# Tuning a minibinder against a PilZ domain-containing protein

The target is a PilZ domain-containing protein from Sphingomonadales.

Target sequence: MQDHHSLGAARRATRLKLFEPVLLRVQGLPVRAHLLDLSMTGALAHSDSPPQVGDHVVIEASALSVAGRVMWVRAKRFGVHFDLPLPQFTVDRVVRGD

Starting binder sequence: SLEEEIEEYIDQQFPGLGLEEEKEEFLEFVRRGAKGFDEEVKRELKRRVNRLKRLVISRGLADKLPSLTMLENVVLSFFEEVAAQ

Here is the predicted structure of the unmutated complex.
């Protein structure tokens, strides 16, 4: 049960502005990006060089490496659906900023 | 529980790899590491994941390498969460 999207970290409203630097790998090419939101099944991200819809990407940070497909792109923002879901504790750690 | 979450996650990563014995050995390692996380456990995690990476490459499954990198990160995060309790 994922209850944190609306109430997960109950104080998320003051922390909804997730802006976590990540490396995006698109066809092996590294691109700078930032996570804006994260769930077990996907992410909202931003890049000055966004990928294209349908691209298979890997989102990498020091404690996070997750593969997925780009579902939509609007300007410099894009949504990724993960190939396999993340565990809830992993999402919680990233959102907490640990 | 954290233990249920990590074991379910691990079970999701191995289908189709032909590495069922290796999965069971990895689960046993994770259960041991949860009881006493330290730098030795962290190094053993890296060694075991590197071995799994070599096995998937040798079987022509190199497209699974990102998922194994993620497995290492997720298990490390699990150990850190357990240790923080």
């Amino acid at each position: 049960m994922q209850d944190h999207h609306s109430l997960g970290a109950a104080r998320r409203a003051t922390r909804l502005k997730l802006f976590e630097p990540v490396l995006l790998r698109v066809q092996g090419l590294p691109v700078r990006a930032h996570l804006l939101d994260l769930s077990m099944t996907g992410a909202l991200a931003h890049s000055d060089s966004p990928p294209q819809v349908g691209d298979h990407v890997v989102i990498e940070a020091s404690a996070l490496s997750v593969a997925g497909r780009v579902m939509w792109v609007r300007a410099k923002r894009f949504g990724v659906h993960f190939d396999l879901p993340l565990p809830q504790f992993t999402v919680d750690r990233v959102v907490r900023g640990d | 529980s954290l233990e249920e979450e990590i074991e379910e996650y691990i079970d999701q990563q191995f289908p189709g790899l032909g590495l069922e014995e290796e999965k069971e050995e990895f689960l046993e390692f994770v259960r041991r590491g949860a009881k006493g996380f330290d730098e030795e456990v962290k190094r053993e995690l890296k060694r075991r994941v590197n071995r799994l990476k070599r096995l998937v490459i040798s079987r022509g499954l190199a497209d699974k390498l990102p998922s194994l990198t993620m497995l290492e990160n997720v298990v490390l995060s699990f150990f850190e969460e357990v240790a923080a309790q």

All structures and binding outcomes here come from prediction, and none has been measured.

## G16Y

Gly16, in the binder's helix 1, makes no lasting contact with the target. Would the G16Y candidate be preferred over the starting design for engaging the target?

Yes, it is predicted to bind far better, and it becomes the parent, the design on which further mutations are made. Tyr16 lies against the target's Asp83 and Leu84 and hydrogen-bonds to Asp83. Tyrosine probably suits this loop because its ring can cover a nonpolar surface while its hydroxyl meets a polar partner.

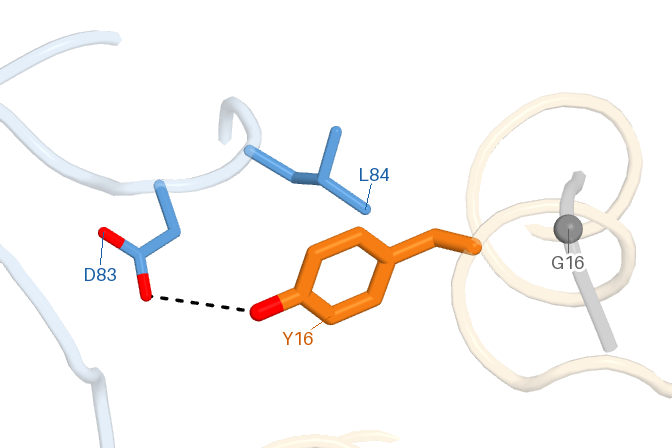
G16Y near the target's Asp83 and Leu84, with the old binder laid onto the new pose, the old residue gray, the new one orange and target residues blue. These views use one predicted model apiece and draw its polar contacts as dashes; the text goes by what most predictions agree on, which may be fewer bonds.

## S77A

Ser77, in the binder's helix 4, rests against the target's Arg93 and shares a backbone hydrogen bond with it. True or false: the S77A candidate would outperform the parent?

True, it is expected to bind better, and S77A is kept. Ala77 still touches Arg93 without the hydrogen bond, and the binder's Thr69 now meets the target's Ser65. Alanine favors a helix more than serine does, which may steady this binding face.

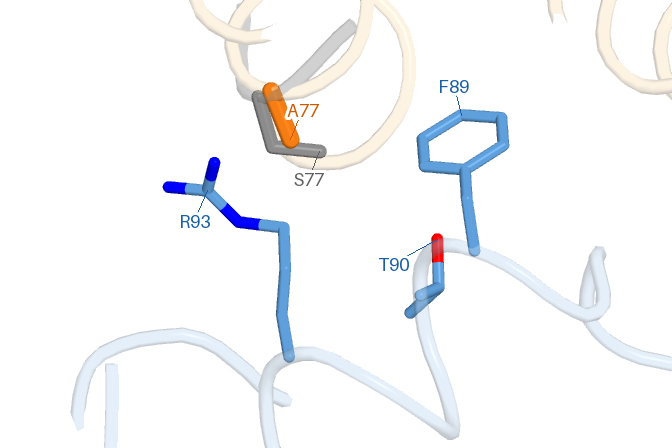
S77A with the target's Phe89, Thr90 and Arg93.

## M70D

The binder's Met70, in helix 4, nestles against the target's Leu64, Ser65 and Leu86. What's the verdict on M70D?

Unfavorable, with weaker predicted binding, so Met70 stays. Asp70 touches the target's Ser65 and Val66, hydrogen-bonding to Ser65 and the backbone of Val66 and Ala67. However, the leucine contacts disappear, and the binder's Gln12, Pro66 and Thr69 also lose interactions. The new bonds probably cannot repay the cost of putting a charge in a largely hydrophobic patch.

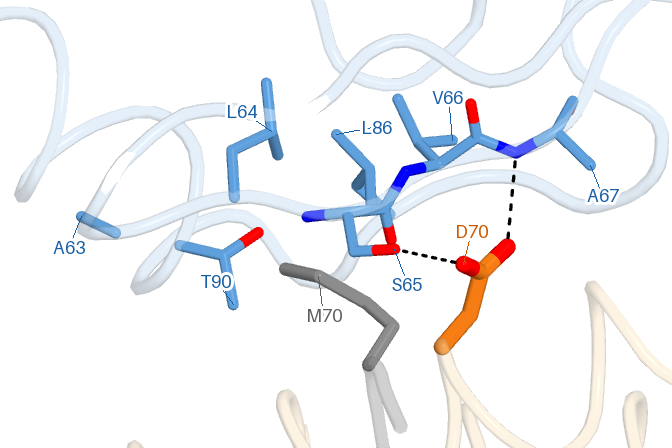
M70D beside the target's Leu64, Ser65, Val66, Ala67 and Leu86.

## P66A

Pro66, in the binder's helix 4, touches the target's Val58 and makes a backbone hydrogen bond with Ser65. Is the P66A candidate predicted to bind more strongly?

No, it appears to bind more weakly, and the parent is retained. Ala66 still reaches Val58, but the hydrogen bond is gone. Proline's ring restricts the backbone and may hold it in position for that bond.

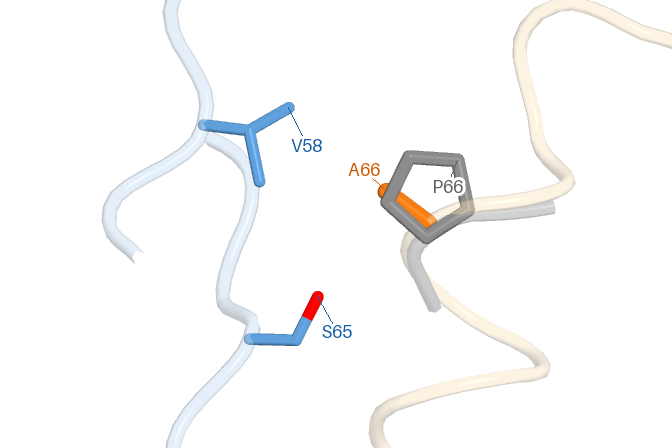
P66A with the target's Val58 and Ser65.

## Q12L+Q13M

In the binder's helix 1, Gln12 leans on the target's Pro85 and Gln13 on its Leu84. Compared with the parent, does Q12L+Q13M have improved binding?

Yes, modelled binding has improved, and both mutations are carried forward. Leu12 and Met13 keep the same partners. Nonpolar side chains plausibly match this greasy stretch of loop better than amides do, though neither mutation can be credited separately.

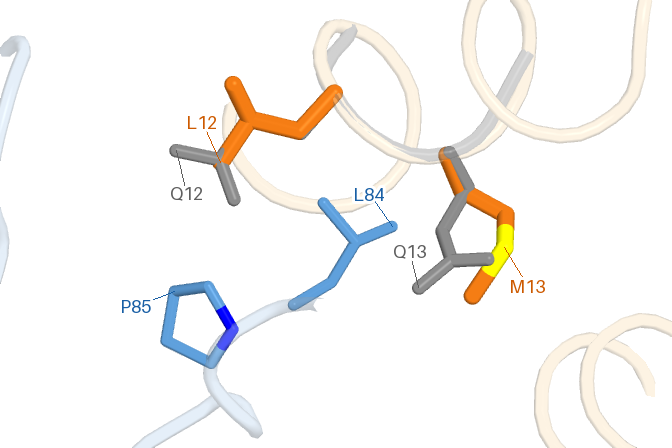
Q12L+Q13M by the target's Leu84 and Pro85, with the old binder laid onto the new pose.

## L12K+E81F

The binder's Leu12 covers the target's Pro85. Glu81, in binder helix 4, lies along the target's Arg93 and forms salt bridges with Arg93 and Arg96, but sits near the like-charged Asp98. Would L12K+E81F outcompete the parent for the target?

Plausibly not; they look evenly matched in the prediction, and neither mutation is kept. Lys12 leaves Pro85 and only grazes the target's Leu84, while Phe81 settles against its Phe89 and Arg93. New aromatic contact and relief from repulsion may offset the losses, but the paired change leaves that uncertain.

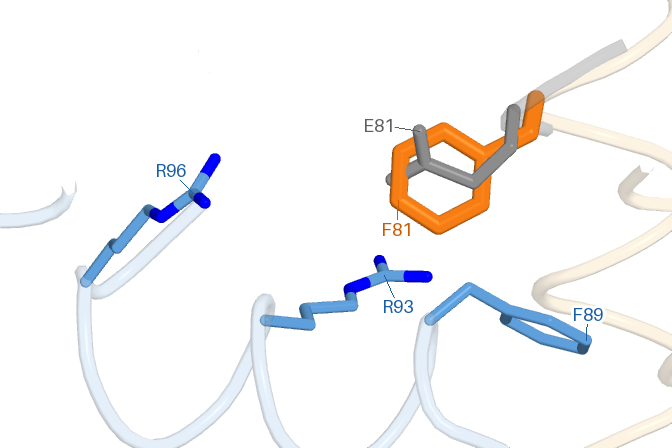
E81F with the target's Phe89, Arg93 and Arg96.

## E5G

Glu5, in the binder's helix 1, hydrogen-bonds to the backbone of the target's Gln88 and Phe89 and rests against Phe89. Would the E5G candidate be preferred over the parent?

No; neither is predicted to bind better, so Glu5 remains. Gly5 gives up those interactions and merely brushes the target's Pro87. The hydrogen bonds apparently bring little net benefit, perhaps because water can satisfy the same groups.

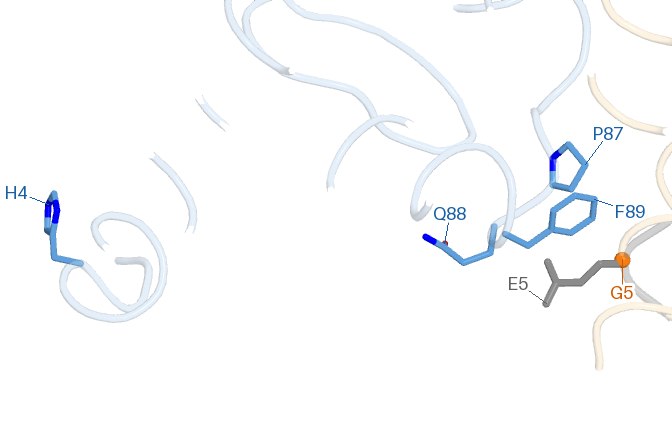
E5G near the target's Pro87, Gln88 and Phe89.

## M13S

The binder's Met13 sits against the target's Leu84. True or false: the M13S candidate would outperform the parent?

False, the two are expected to tie, and Met13 stays. Ser13 hardly reaches Leu84, so a long nonpolar side chain seems optional here. This hints that Leu12 mattered more in Q12L+Q13M, without proving it.

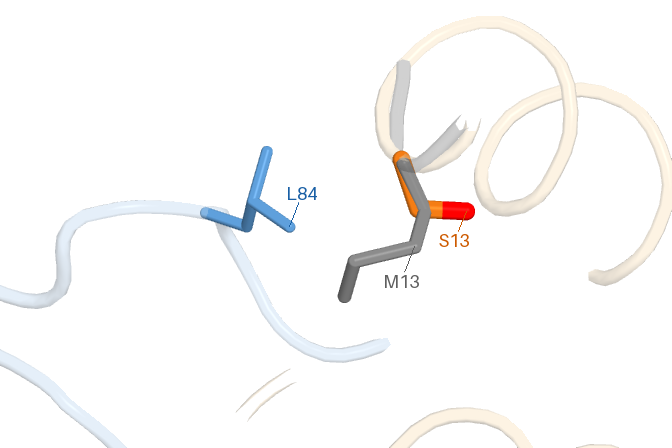
M13S beside the target's Leu84.

## A77D

The binder's Ala77 touches the target's positively charged Arg93. What's the verdict on A77D?

Neutral. Computed binding is about the same, and Ala77 is retained. Asp77 forms a salt bridge with Arg93, hydrogen-bonds to the target's Thr90 and touches its Phe89, while the binder's Asn73 gains contact with the target's Ala63. Yet the binder's Glu81 loses its hold on Arg93. One acid seems to displace another, and aspartate's poorer fit in a helix may cancel the remaining gains.

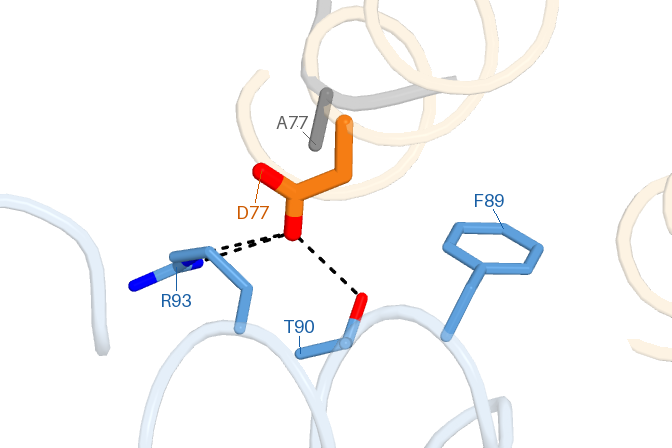
A77D with the target's Phe89, Thr90 and Arg93.

## E8R

Glu8, in the binder's helix 1, has no consistent partner on the target. Is the charge-reversed E8R candidate predicted to bind more strongly?

Yes, it appears to bind more strongly in the model, and E8R joins the parent. Arg8 has no consistent partner either, so contacts do not explain the gain. One possibility is that a positive charge eases repulsion along this very acidic helix.

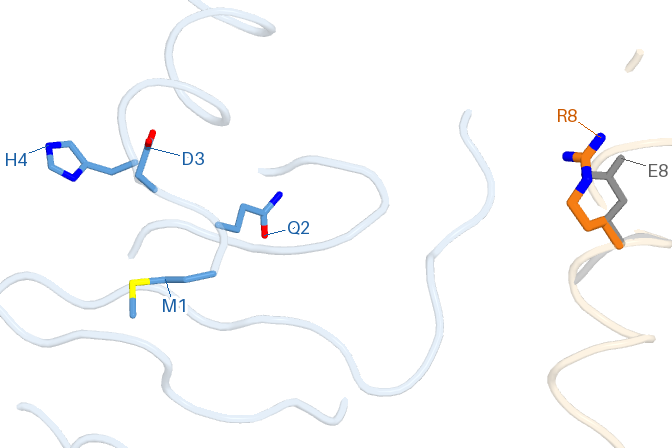
E8R with the target's Met1, Gln2, Asp3 and His4.

## E5D

The binder's Glu5 still touches the target's Phe89 and bonds to the backbone of Gln88 and Phe89. Set against the parent, does the shorter acid of E5D improve binding?

No, predicted binding is on a par, and the parent stands. Asp5 keeps the Phe89 contact without the hydrogen bonds, again suggesting that they are dispensable.

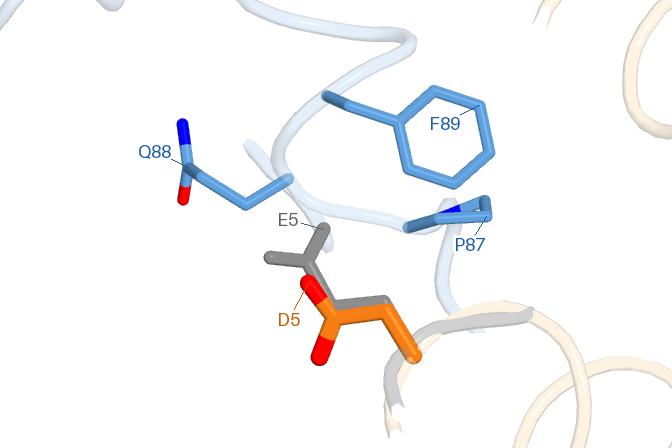
E5D beside the target's Pro87, Gln88 and Phe89.

## E5H+E81T

The binder's Glu5 engages the target's Gln88 and Phe89, while Glu81 pairs with the target's Arg93 and Arg96. Would E5H+E81T outcompete the parent?

No, it is predicted to lose by a wide margin and is dropped. His5 touches Phe89 without the backbone bonds, Thr81 only skims Arg93, and the binder's Met70 loses contact with the target's Val66. Unlike phenylalanine, threonine offers little in place of the salt bridges, but either mutation could be responsible.

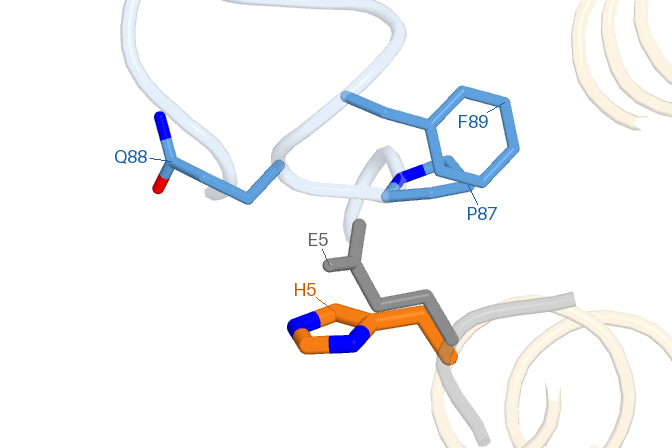
E5H with the target's Pro87, Gln88 and Phe89.

## E5I

E5I puts a branched, nonpolar side chain where the binder's Glu5 meets the target's Gln88 and Phe89. Would this candidate be preferred over the parent?

No, the parent is predicted to bind far better and is kept. Ile5 touches Phe89 and makes no hydrogen bonds. Glycine and aspartate lose those bonds harmlessly, so contacts alone cannot account for the drop. Perhaps isoleucine's bulk crowds the target's polar backbone or screens it from water.

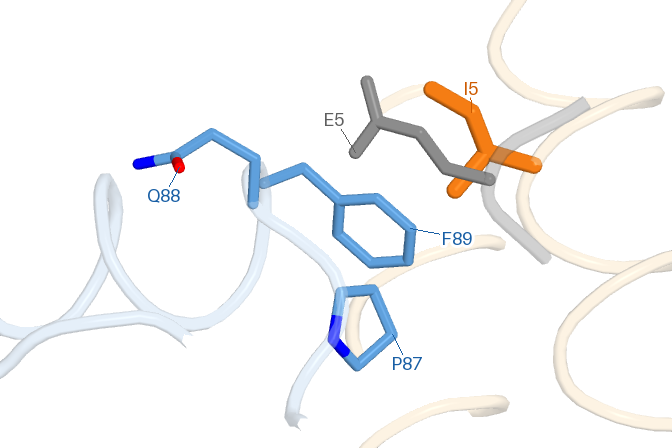
E5I near the target's Pro87, Gln88 and Phe89.

## V74I+E80A

In the binder's helix 4, Val74 fits against the target's Pro87 and Phe89, and Glu80 forms a salt bridge with the target's Arg93. True or false: V74I+E80A would outperform the parent?

False, it is expected to underperform badly, and neither mutation is adopted. Ile74 keeps the same partners, but Ala80 scarcely reaches Arg93. The binder's Pro66 and Thr69 lose their links to the target's Ser65, and Met70 parts from the target's Leu86. Extra bulk may shift the helix, though the missing salt bridge could matter as much.

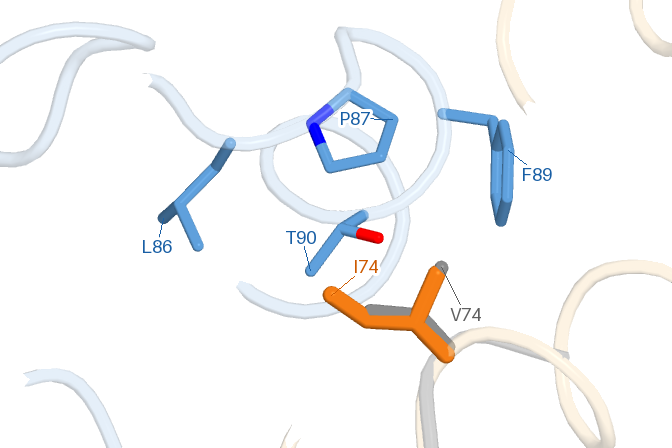
V74I with the target's Leu86, Pro87, Phe89 and Thr90.

## Y16M+T69N

The binder's Tyr16 covers the target's Asp83 and Leu84, hydrogen-bonding to Asp83, while Thr69 in binder helix 4 touches the target's Ser65. What's the verdict on Y16M+T69N?

Unfavorable, with much weaker computed binding, so the parent is unchanged. Met16 retains only Leu84, Asn69 makes glancing contact with Ser65, and the binder's Pro66 lets go of the target's Val58 and Ser65. Losing Asp83 plausibly hurts, but the blame cannot be divided between the mutations.

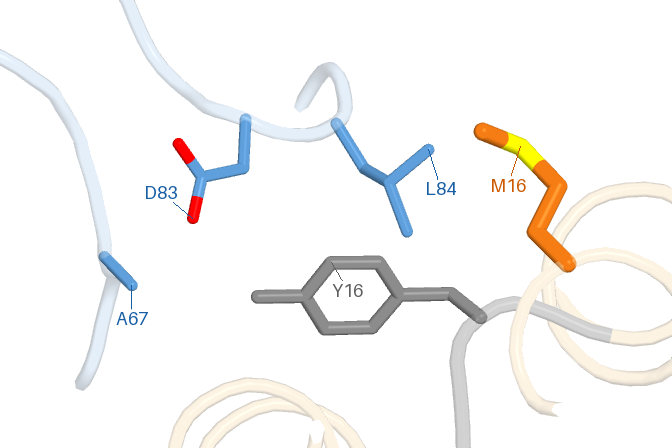
Y16M with the target's Ala67, Asp83 and Leu84.

## Y16N+V74F

This candidate shrinks the binder's Tyr16, which contacts the target's Asp83 and Leu84, and enlarges Val74, which contacts the target's Pro87 and Phe89. Is Y16N+V74F predicted to bind more strongly?

No, it appears to bind far more weakly and is set aside. The binder cannot be placed reliably on the target, so there are no new contacts to interpret. Asparagine may be too short to stand in for tyrosine, or phenylalanine too large for valine's space.

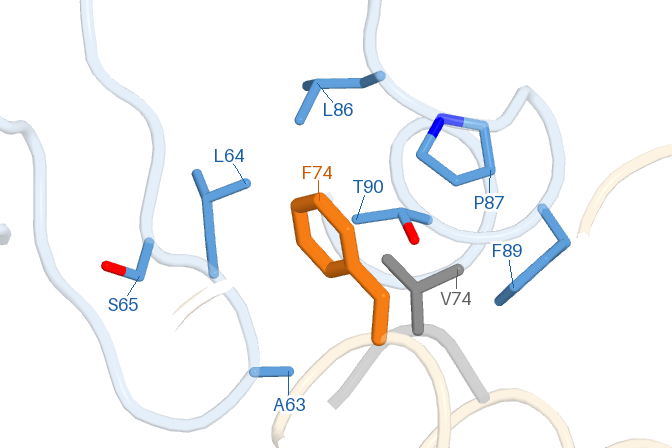
V74F with target residues including Leu86, Pro87 and Phe89.

## V74A+E80A

Here the binder's Val74, against the target's Pro87 and Phe89, is trimmed along with Glu80, a partner of the target's Arg93. Compared with the parent, has V74A+E80A improved binding?

No, modelled binding has declined sharply, and the parent stays. Ala74 only brushes the target's Pro87, Phe89 and Thr90, and Ala80 loses the salt bridge, although the binder's Ala77 gains contact with Phe89. Valine may be the best-fitting size, but E80A also accompanies V74I and could explain both declines.

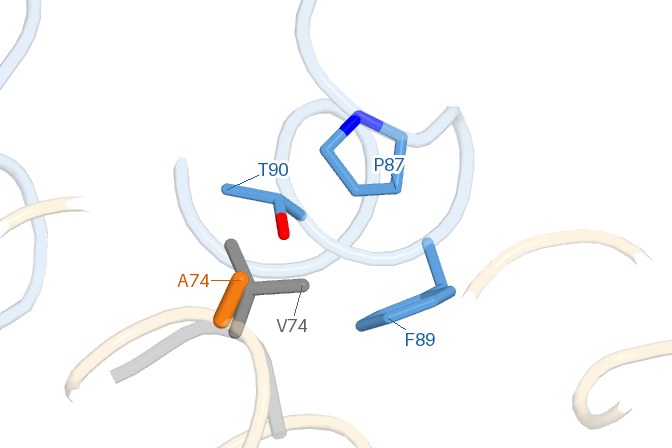
V74A beside the target's Pro87, Phe89 and Thr90.

## T69Q

The binder's Thr69 rests on Ser65, in a strand of the target. Would the T69Q candidate outcompete the parent?

Plausibly not; their predicted binding is evenly matched, and Thr69 is kept. Gln69 preserves the Ser65 contact, and the binder's Asn73 gains a hydrogen bond to the backbone of the target's Ala63. The position seems to accept either polar side chain.

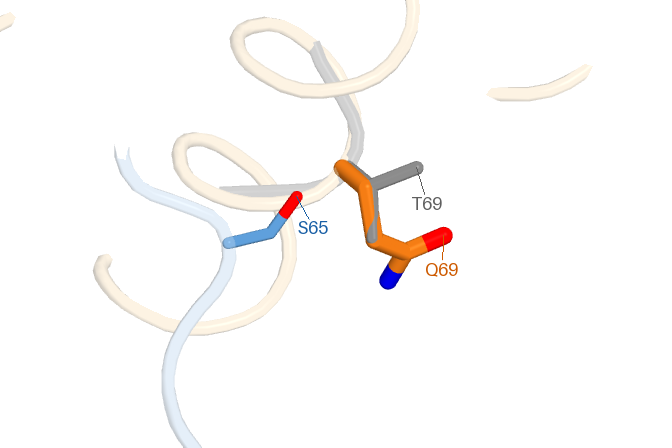
T69Q with the target's Ser65.

## E8R+Q12L+Q13M+G16Y+S77A

The best design overall carries these mutations. It is predicted to bind far better than the starting design, with a confidently modelled interface.

Final binder sequence: SLEEEIERYIDLMFPYLGLEEEKEEFLEFVRRGAKGFDEEVKRELKRRVNRLKRLVISRGLADKLPSLTMLENVVLAFFEEVAAQ

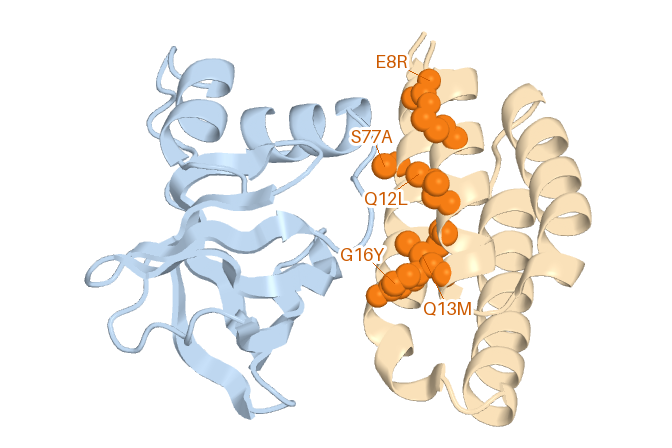
The whole final complex, with the target pale blue, the binder pale orange and the side chains that differ from the start as orange spheres.

So what does this target want from a binder? The predictions favor a mostly nonpolar face, built from helices 1 and 4, over the target's Leu84 to Phe89 and its strand around Ser65. On binder helix 1, they favor tyrosine at 16 to meet the target's Asp83 and Leu84, arginine at 8, and leucine at 12 with methionine at 13, though serine also serves at 13. Position 5 accepts glutamate, aspartate or glycine.

On binder helix 4, they favor proline at 66, threonine or glutamine at 69, hydrophobic methionine at 70, and alanine or aspartate at 77. Keeping Val74, along with Glu80 and Glu81 opposite the target's arginines, is the cautious choice, although the evidence comes only from paired mutations and Phe81 is tolerated in one pair.

The predictions argue against aspartate at binder position 70, isoleucine at 5, alanine at 66 and giving up Tyr16. They also caution against trading hydrophobic contact for extra hydrogen bonds.